Q: What is the starting design, and how does it sit on its target?

A: It is an antibody Fv against ribosomal protein S19E (S16A) from Rhodanobacteraceae. Every structure and binding effect described here is a computational prediction, not a measurement.

Target: MSNLKQYLQYVRNTNGGATKDHFIDDYDPIGETLWKQLKYHLYVSEDTNGRIYLTDAGNSELDMEDV

Starting design: VH: EVQLQQSGADLVKPGASVKLSCTASGFTFTSYIIHWVKQRPEQGLEWIGRIWTDDGDTKYDPKFQGKATITTDTSSNTAYLQLSSLTSEDTAVYYCASLVQINNRLKDYWGQGTSVTVSS VL: DIQMTQSPASLSASVGETVTITCRASGNIYRHLAWYQQKQGKSPQLLVYSANFLKDGVPSRFSGSGSGTQYSLKINSLQPEDFGSYYCQHYGIEGLTFGGGTKLEIK

In silico complex, binder last:
Amino acid sequence: MSNLKQYLQYVRNTNGGATKDHFIDDYDPIGETLWKQLKYHLYVSEDTNGRIYLTDAGNSELDMEDV
Amino acid sequence: EVQLQQSGADLVKPGASVKLSCTASGFTFTSYIIHWVKQRPEQGLEWIGRIWTDDGDTKYDPKFQGKATITTDTSSNTAYLQLSSLTSEDTAVYYCASLVQINNRLKDYWGQGTSVTVSS
Amino acid sequence: DIQMTQSPASLSASVGETVTITCRASGNIYRHLAWYQQKQGKSPQLLVYSANFLKDGVPSRFSGSGSGTQYSLKINSLQPEDFGSYYCQHYGIEGLTFGGGTKLEIK
């Protein structure tokens, strides 16, 4: 599993139970940089309550076969 | 309703500076990106740079280093593009834009564009 | 620094035809590619993101594809409202890069 896929898997595993700050804290000291990269590439979203989710693009990237 | 509203058209002299504004309304989230995009008459789109609204972090295309300065005022939800040392090459329409994910739906917001004309 | 080469620069087609616009990146862009439509005198609008995902509300006659350095936008069964300019755009960590654009005109 690539480094990208491990971060996407984390977000999927939270299943709406976490915020971006949980992600950032769990990947200290680079968590904010990682979160902004995932957001910038359109792989992640937050709902109106600040809970984090994969986008359709994020889910596709995670499910894509490594070749 | 969420929208980006840009300042009005400017007619300016060579060598001067201009500061364009882009005000976000209806945005309920605290962190988003404002991009600035240039379009010269009869030419394509050029990315100038962007700013993260939460910490003011900027990046610029190398072609605009020293030409453009992007800032934000979080109290007014306004981003600014300042262009210095204007020449005829700066005559263009300037857009601000933001791509935002809300409830797993991607939305792109564009300002209406600001025309800048540099003439002697 | 990633450069985007978009082709063709202009294209004439009739309503009902199928057209394909292509973009080549100077290096791998990992499907971080969008397609925008711009009608005369209007702001651009997003059509496709992440190479092949349609923005909500974009008709299914649009489809994006590609990976690595080669990407395409296909428009099946052109409608009158599809004529205008199209731009690919790479969105990388170091910045955004637009392709040169394709003007799609009615034949």

Numbering is sequential along each chain. Both antibody chains gather around target Tyr40 to Tyr43, where a helix ends in a loop. Heavy-chain CDR-H2 faces target Lys36 and Lys39, CDR-H3 reaches Ser45 and Thr55, and light-chain CDR-L2 meets the helix beginning at Asp56.

Q: Is heavy-chain N104F predicted to be affinity-enhancing, affinity-reducing or affinity-neutral?

A: Strongly affinity-reducing. Asn104 in CDR-H3 rests on target Thr55, while the mutant has no reliable pose. A bulky ring may not fit this polar spot.

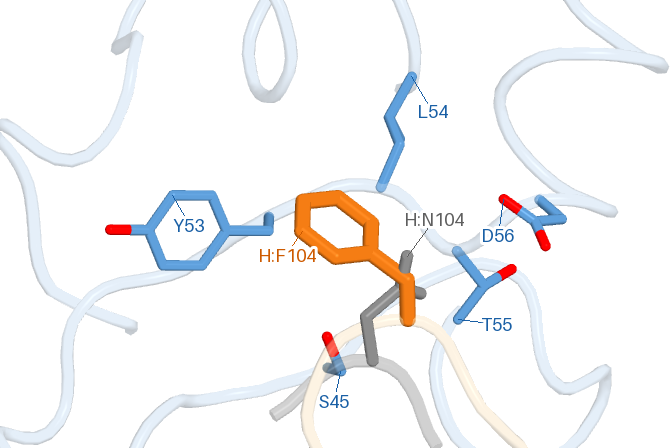
Heavy-chain N104F overlaid on the earlier pose near target Ser45 and Thr55, with the old side chain gray, the new one orange and target residues blue. Throughout, dashed lines are the polar contacts of just the one model drawn; the text follows the consensus of the predictions, so the two can differ.

Q: Where does light-chain S50Y stand against the baseline, the best design so far?

A: About level in predicted binding, so it is not kept. Ser50 in CDR-L2 only grazes the target, whereas tyrosine packs against Tyr43 and Ala57 and hydrogen-bonds to Glu61. Losses elsewhere, including heavy-chain Ile33's contact with target Tyr40, may offset this.

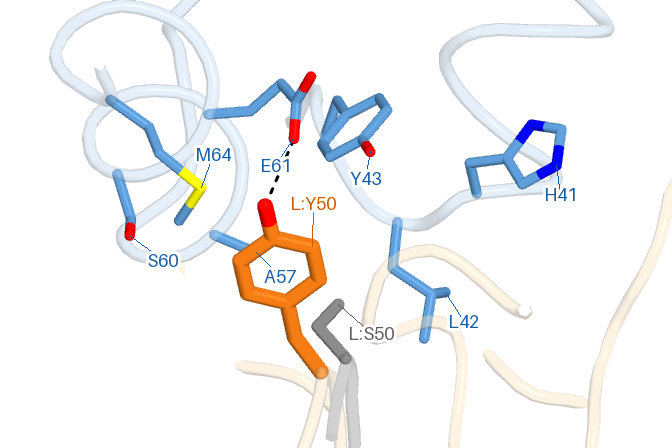
Light-chain S50Y with target Tyr43, Ala57 and Glu61.

Q: Does predicted binding survive light-chain Y49S intact?

A: No, it weakens sharply. Framework residue Tyr49 covers target Leu42, and with serine the complex cannot be placed confidently. Serine is probably too small to shield that leucine.

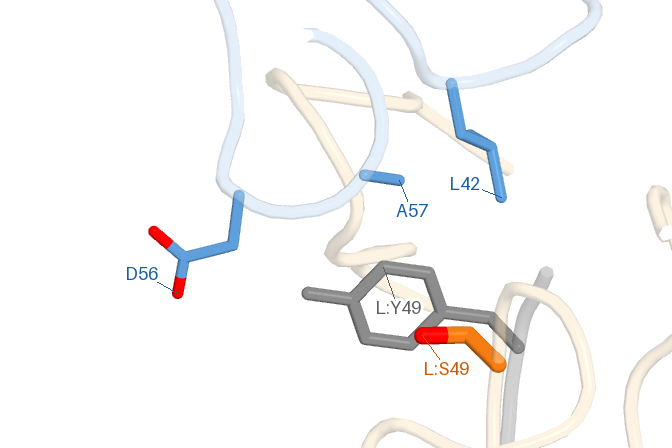
Light-chain Y49S overlaid on the earlier pose near target Leu42 and Ala57.

Q: What is the verdict on light-chain H32T: tighter, looser or the same?

A: Much looser, by prediction. His32 in CDR-L1 packs against and hydrogen-bonds to target His41 and Tyr43. The mutant's pose is uncertain, perhaps because the shorter threonine cannot replace those contacts.

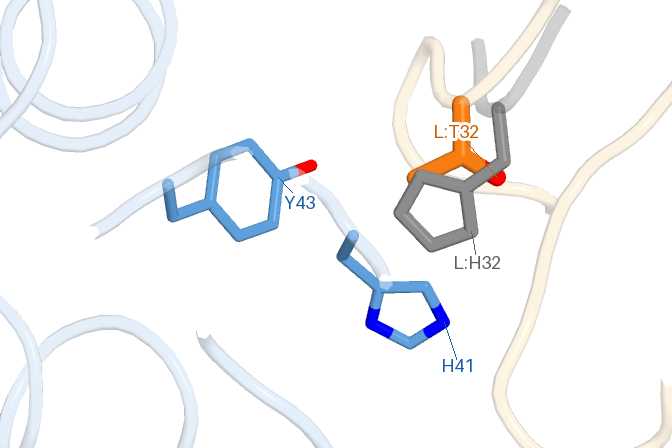
Light-chain H32T with target His41 and Tyr43.

Q: Does heavy-chain S31R leave binding intact?

A: No, it is predicted to impair it. Ser31 in CDR-H1 hydrogen-bonds through its backbone to target Lys39. Arginine loses that bond and forms a salt bridge with target Glu32, but also approaches Lys20, whose like charge may spoil the trade.

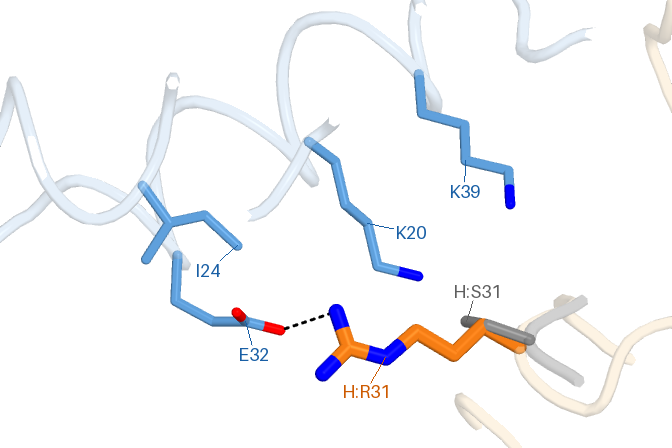
Heavy-chain S31R with target Lys20, Glu32 and Lys39.

Q: How would you categorise heavy-chain Q101S?

A: Affinity-neutral in the model, and not kept. Gln101 in CDR-H3 lies against target Ser45 and Thr55. Serine gives up Thr55 but hydrogen-bonds to Ser45, and its loop neighbours add backbone bonds, apparently an even exchange.

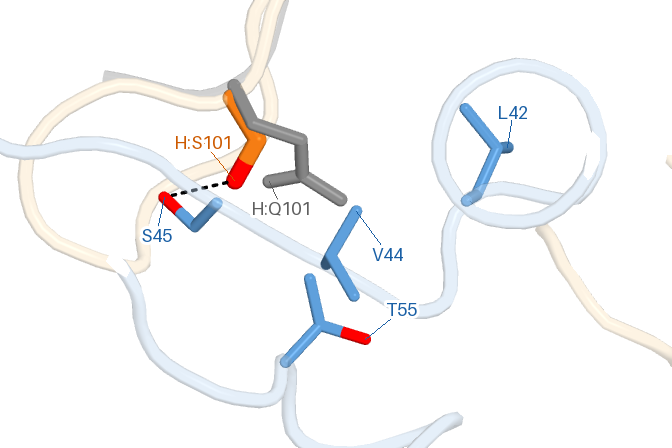
Heavy-chain Q101S with target Ser45 and Thr55.

Q: Where does heavy-chain L106S fall relative to the baseline?

A: Far behind in predicted binding. Leu106 in CDR-H3 meets target Leu42, and no dependable pose emerges with serine. Removing the hydrophobic side chain may uncover Leu42 or unsettle the antibody loop.

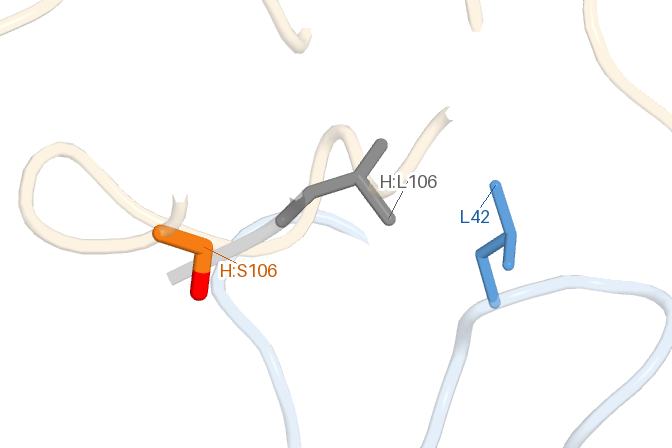
Heavy-chain L106S with target Leu42.

Q: Does binding survive light-chain Y49Q?

A: No, it is predicted to weaken greatly, with the pose unresolved. Glutamine is longer than serine yet also fails to replace Tyr49, suggesting that target Leu42 prefers a broad hydrophobic face.

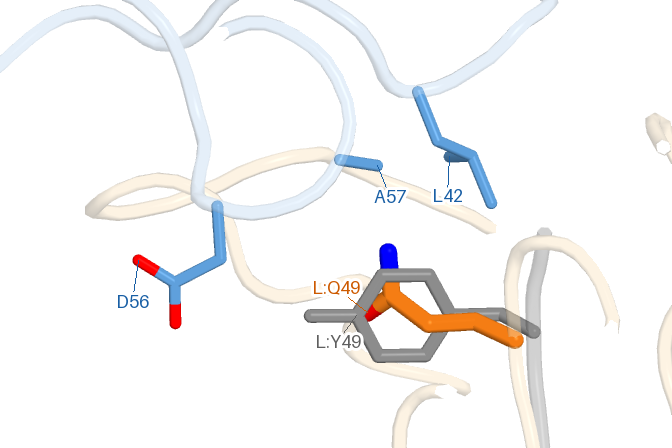
Light-chain Y49Q overlaid on the earlier pose near target Leu42 and Ala57.

Q: Is light-chain F53G tighter, looser or the same?

A: Predicted to be much looser. Phe53 in CDR-L2 lies across target Asp56, Ala57 and Ser60. Glycine offers that helix no side chain, which may be why the model finds no convincing placement.

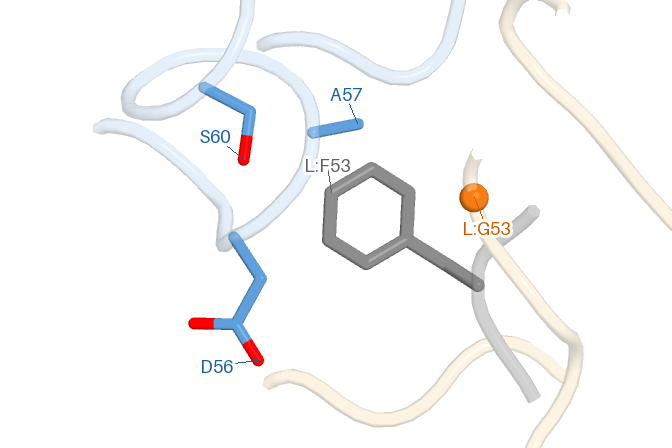
Light-chain F53G with target Asp56, Ala57 and Ser60.

Q: Does light-chain Y30W leave binding intact?

A: Yes, predicted binding is essentially untouched, and the baseline stays. Either ring at this CDR-L1 position only brushes target Tyr43. Neighbouring light-chain Arg31 gains a salt bridge to target Glu61, without evident benefit.

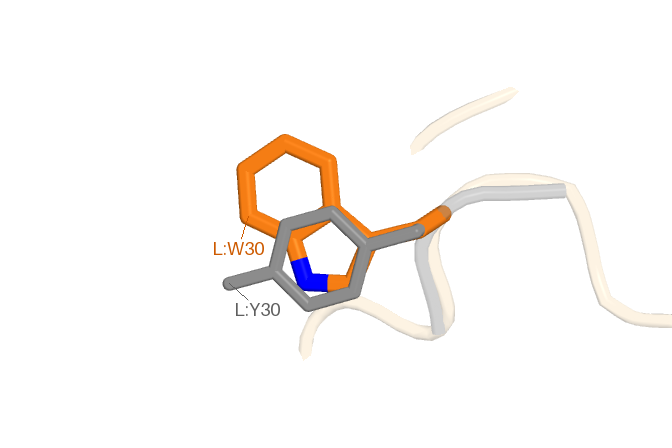
Light-chain Y30W, with no target residue close enough to draw.

Q: Which category does heavy-chain Q101F fall into?

A: Affinity-enhancing, as predicted, and it becomes the baseline. Phenylalanine keeps glutamine's contacts with target Ser45 and Thr55 and also reaches Leu42. Since serine's hydrogen bonds brought no gain here, the extra hydrophobic cover is the likely advantage.

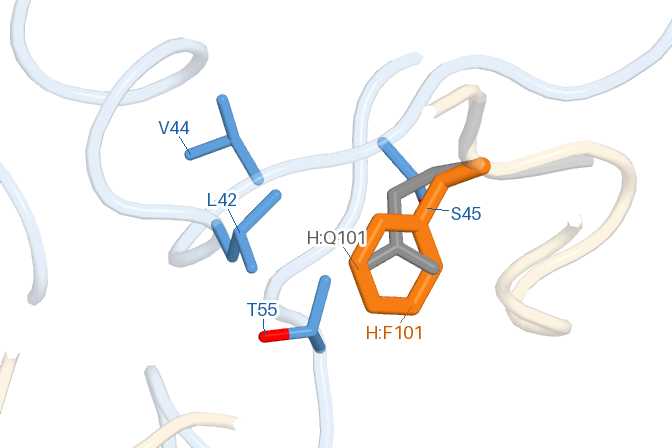
Heavy-chain Q101F with target Leu42, Ser45 and Thr55.

Q: Where does light-chain H32I stand against this baseline?

A: Far behind, according to the prediction. Isoleucine still packs against target His41 but cannot make histidine's hydrogen bonds to His41 and Tyr43, which seem important in this setting.

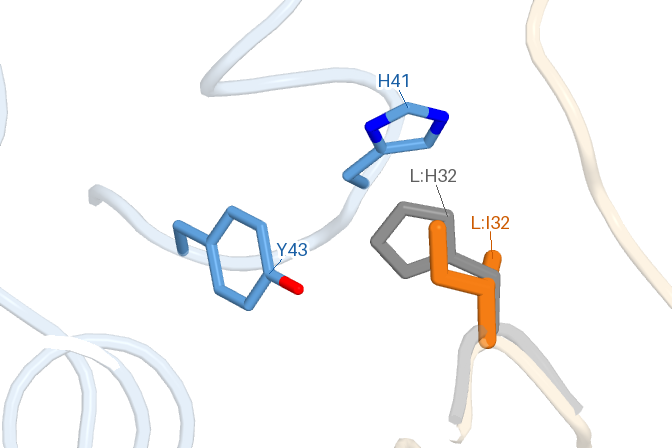
Light-chain H32I with target His41 and Tyr43.

Q: Does binding survive light-chain S50G+F53H intact?

A: Yes, it is predicted to improve, and both mutations are kept. Gly50 drops serine's glancing contacts. His53 keeps a ring against target Asp56 and Ala57 and adds a hydrogen bond to Ser60, while light-chain Tyr49 now also reaches Ala57. Heavy-chain Asp54 loses its salt bridge to target Lys36, and heavy-chain Leu106 its contact with Leu42. Neither mutation appears alone, so the credit cannot be divided.

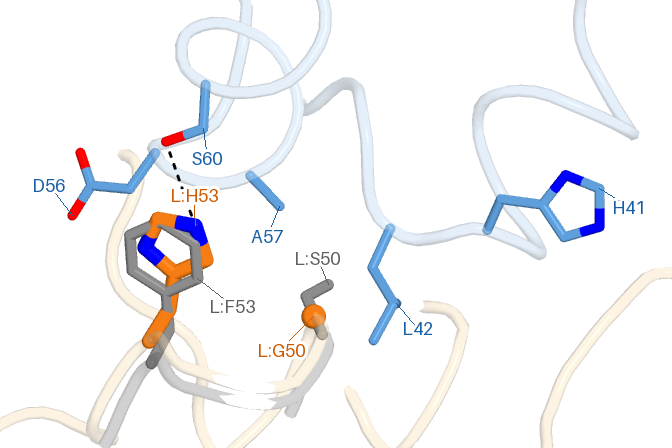
Light-chain S50G+F53H with target Asp56, Ala57 and Ser60.

Q: What is the verdict on light-chain L96E?

A: Tighter in the model, so it joins the baseline. Leu96 in CDR-L3 has no consistent target contact, whereas glutamate packs against Tyr40 and hydrogen-bonds to it, plausibly by accepting the hydroxyl's hydrogen. Heavy-chain Leu106 also returns to target Leu42.

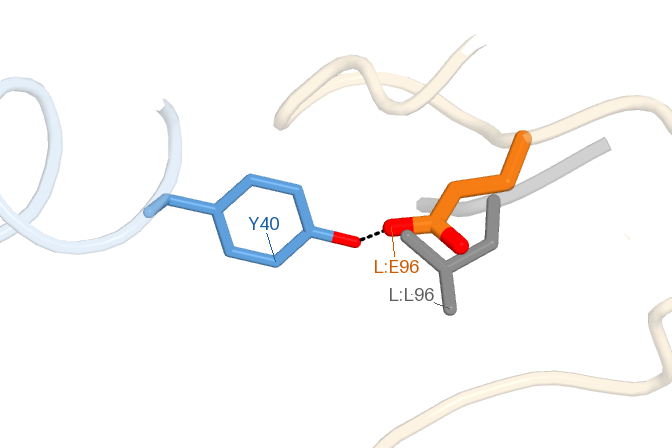
Light-chain L96E with target Tyr40.

Q: Does heavy-chain R50M leave binding intact?

A: No, predicted binding is badly impaired. Arginine and methionine at this CDR-H2 position both touch target Tyr40, but in the mutant heavy-chain His35 and Trp52 lose their contacts with it. Arginine may organise that pocket, perhaps also balancing the charge of light-chain Glu96.

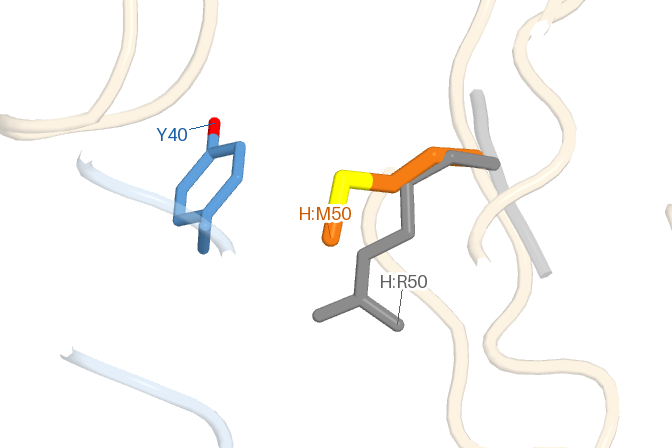
Heavy-chain R50M with target Tyr40.

Q: How would you categorise light-chain H32I on the current baseline?

A: Affinity-enhancing in this prediction, and it is kept. Isoleucine again touches only target His41, giving up the packing and hydrogen bond with Tyr43. This baseline's histidine already lacks its bond to His41, so replacing it may cost less. The contacts do not explain the gain itself, but the reversal shows that a mutation's effect depends on the surrounding design.

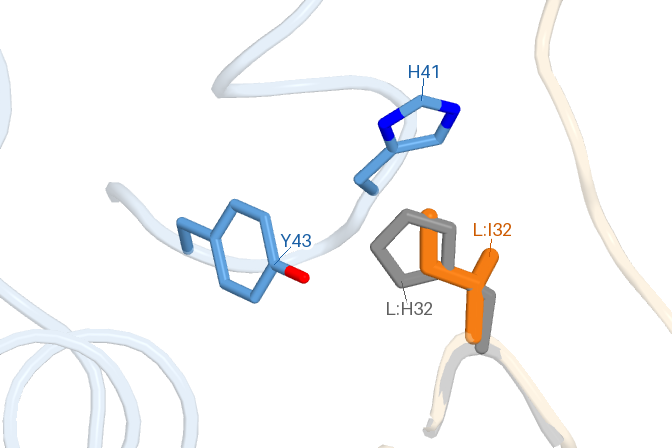
Light-chain H32I with target His41 and Tyr43.

Q: Where does light-chain I93V stand relative to the baseline?

A: Level in predicted binding, so Ile93 stays in CDR-L3. Valine keeps the packing against target Tyr40 and His41 and the backbone hydrogen bond to His41. It loses Gln37, apparently a dispensable contact.

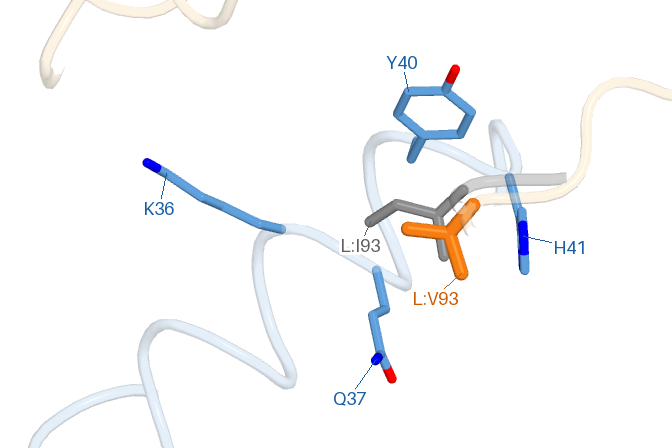
Light-chain I93V with target Gln37, Tyr40 and His41.

Q: Which design is best overall?

A: The one carrying heavy-chain Q101F and light-chain H32I+S50G+F53H+L96E. It is predicted to bind far better than the start, with a confidently modelled interface.

Final design: VH: EVQLQQSGADLVKPGASVKLSCTASGFTFTSYIIHWVKQRPEQGLEWIGRIWTDDGDTKYDPKFQGKATITTDTSSNTAYLQLSSLTSEDTAVYYCASLVFINNRLKDYWGQGTSVTVSS VL: DIQMTQSPASLSASVGETVTITCRASGNIYRILAWYQQKQGKSPQLLVYGANHLKDGVPSRFSGSGSGTQYSLKINSLQPEDFGSYYCQHYGIEGETFGGGTKLEIK

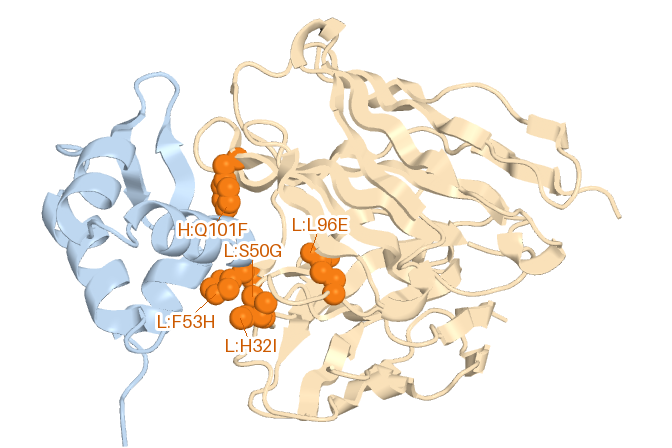
The final complex, with the target pale blue, the binder pale orange and side chains that differ from the start as orange spheres.

Q: What does this target want from a binder?

A: The predictions favor enclosing target Tyr40, His41 and Leu42. Around Leu42 they favor large hydrophobic side chains: light-chain Tyr49 and heavy-chain Phe101 and Leu106. Around Tyr40 they favor heavy-chain Arg50 with its aromatic neighbours, plus a hydrogen-bond acceptor such as light-chain Glu96. His41 suits a branched hydrophobic residue at light-chain 93, and isoleucine at light-chain 32 only once the other light-chain mutations are present. The helix from target Asp56 to Ser60 appears to want a ring at light-chain 53, with histidine favored alongside Gly50.

The predictions disfavor small or polar replacements over Leu42, glycine at light-chain 53, threonine at light-chain 32, methionine at heavy-chain 50, phenylalanine at heavy-chain 104 and arginine at heavy-chain 31 near target Lys20. An extra hydrogen bond or salt bridge at the rim does not by itself ensure a predicted gain.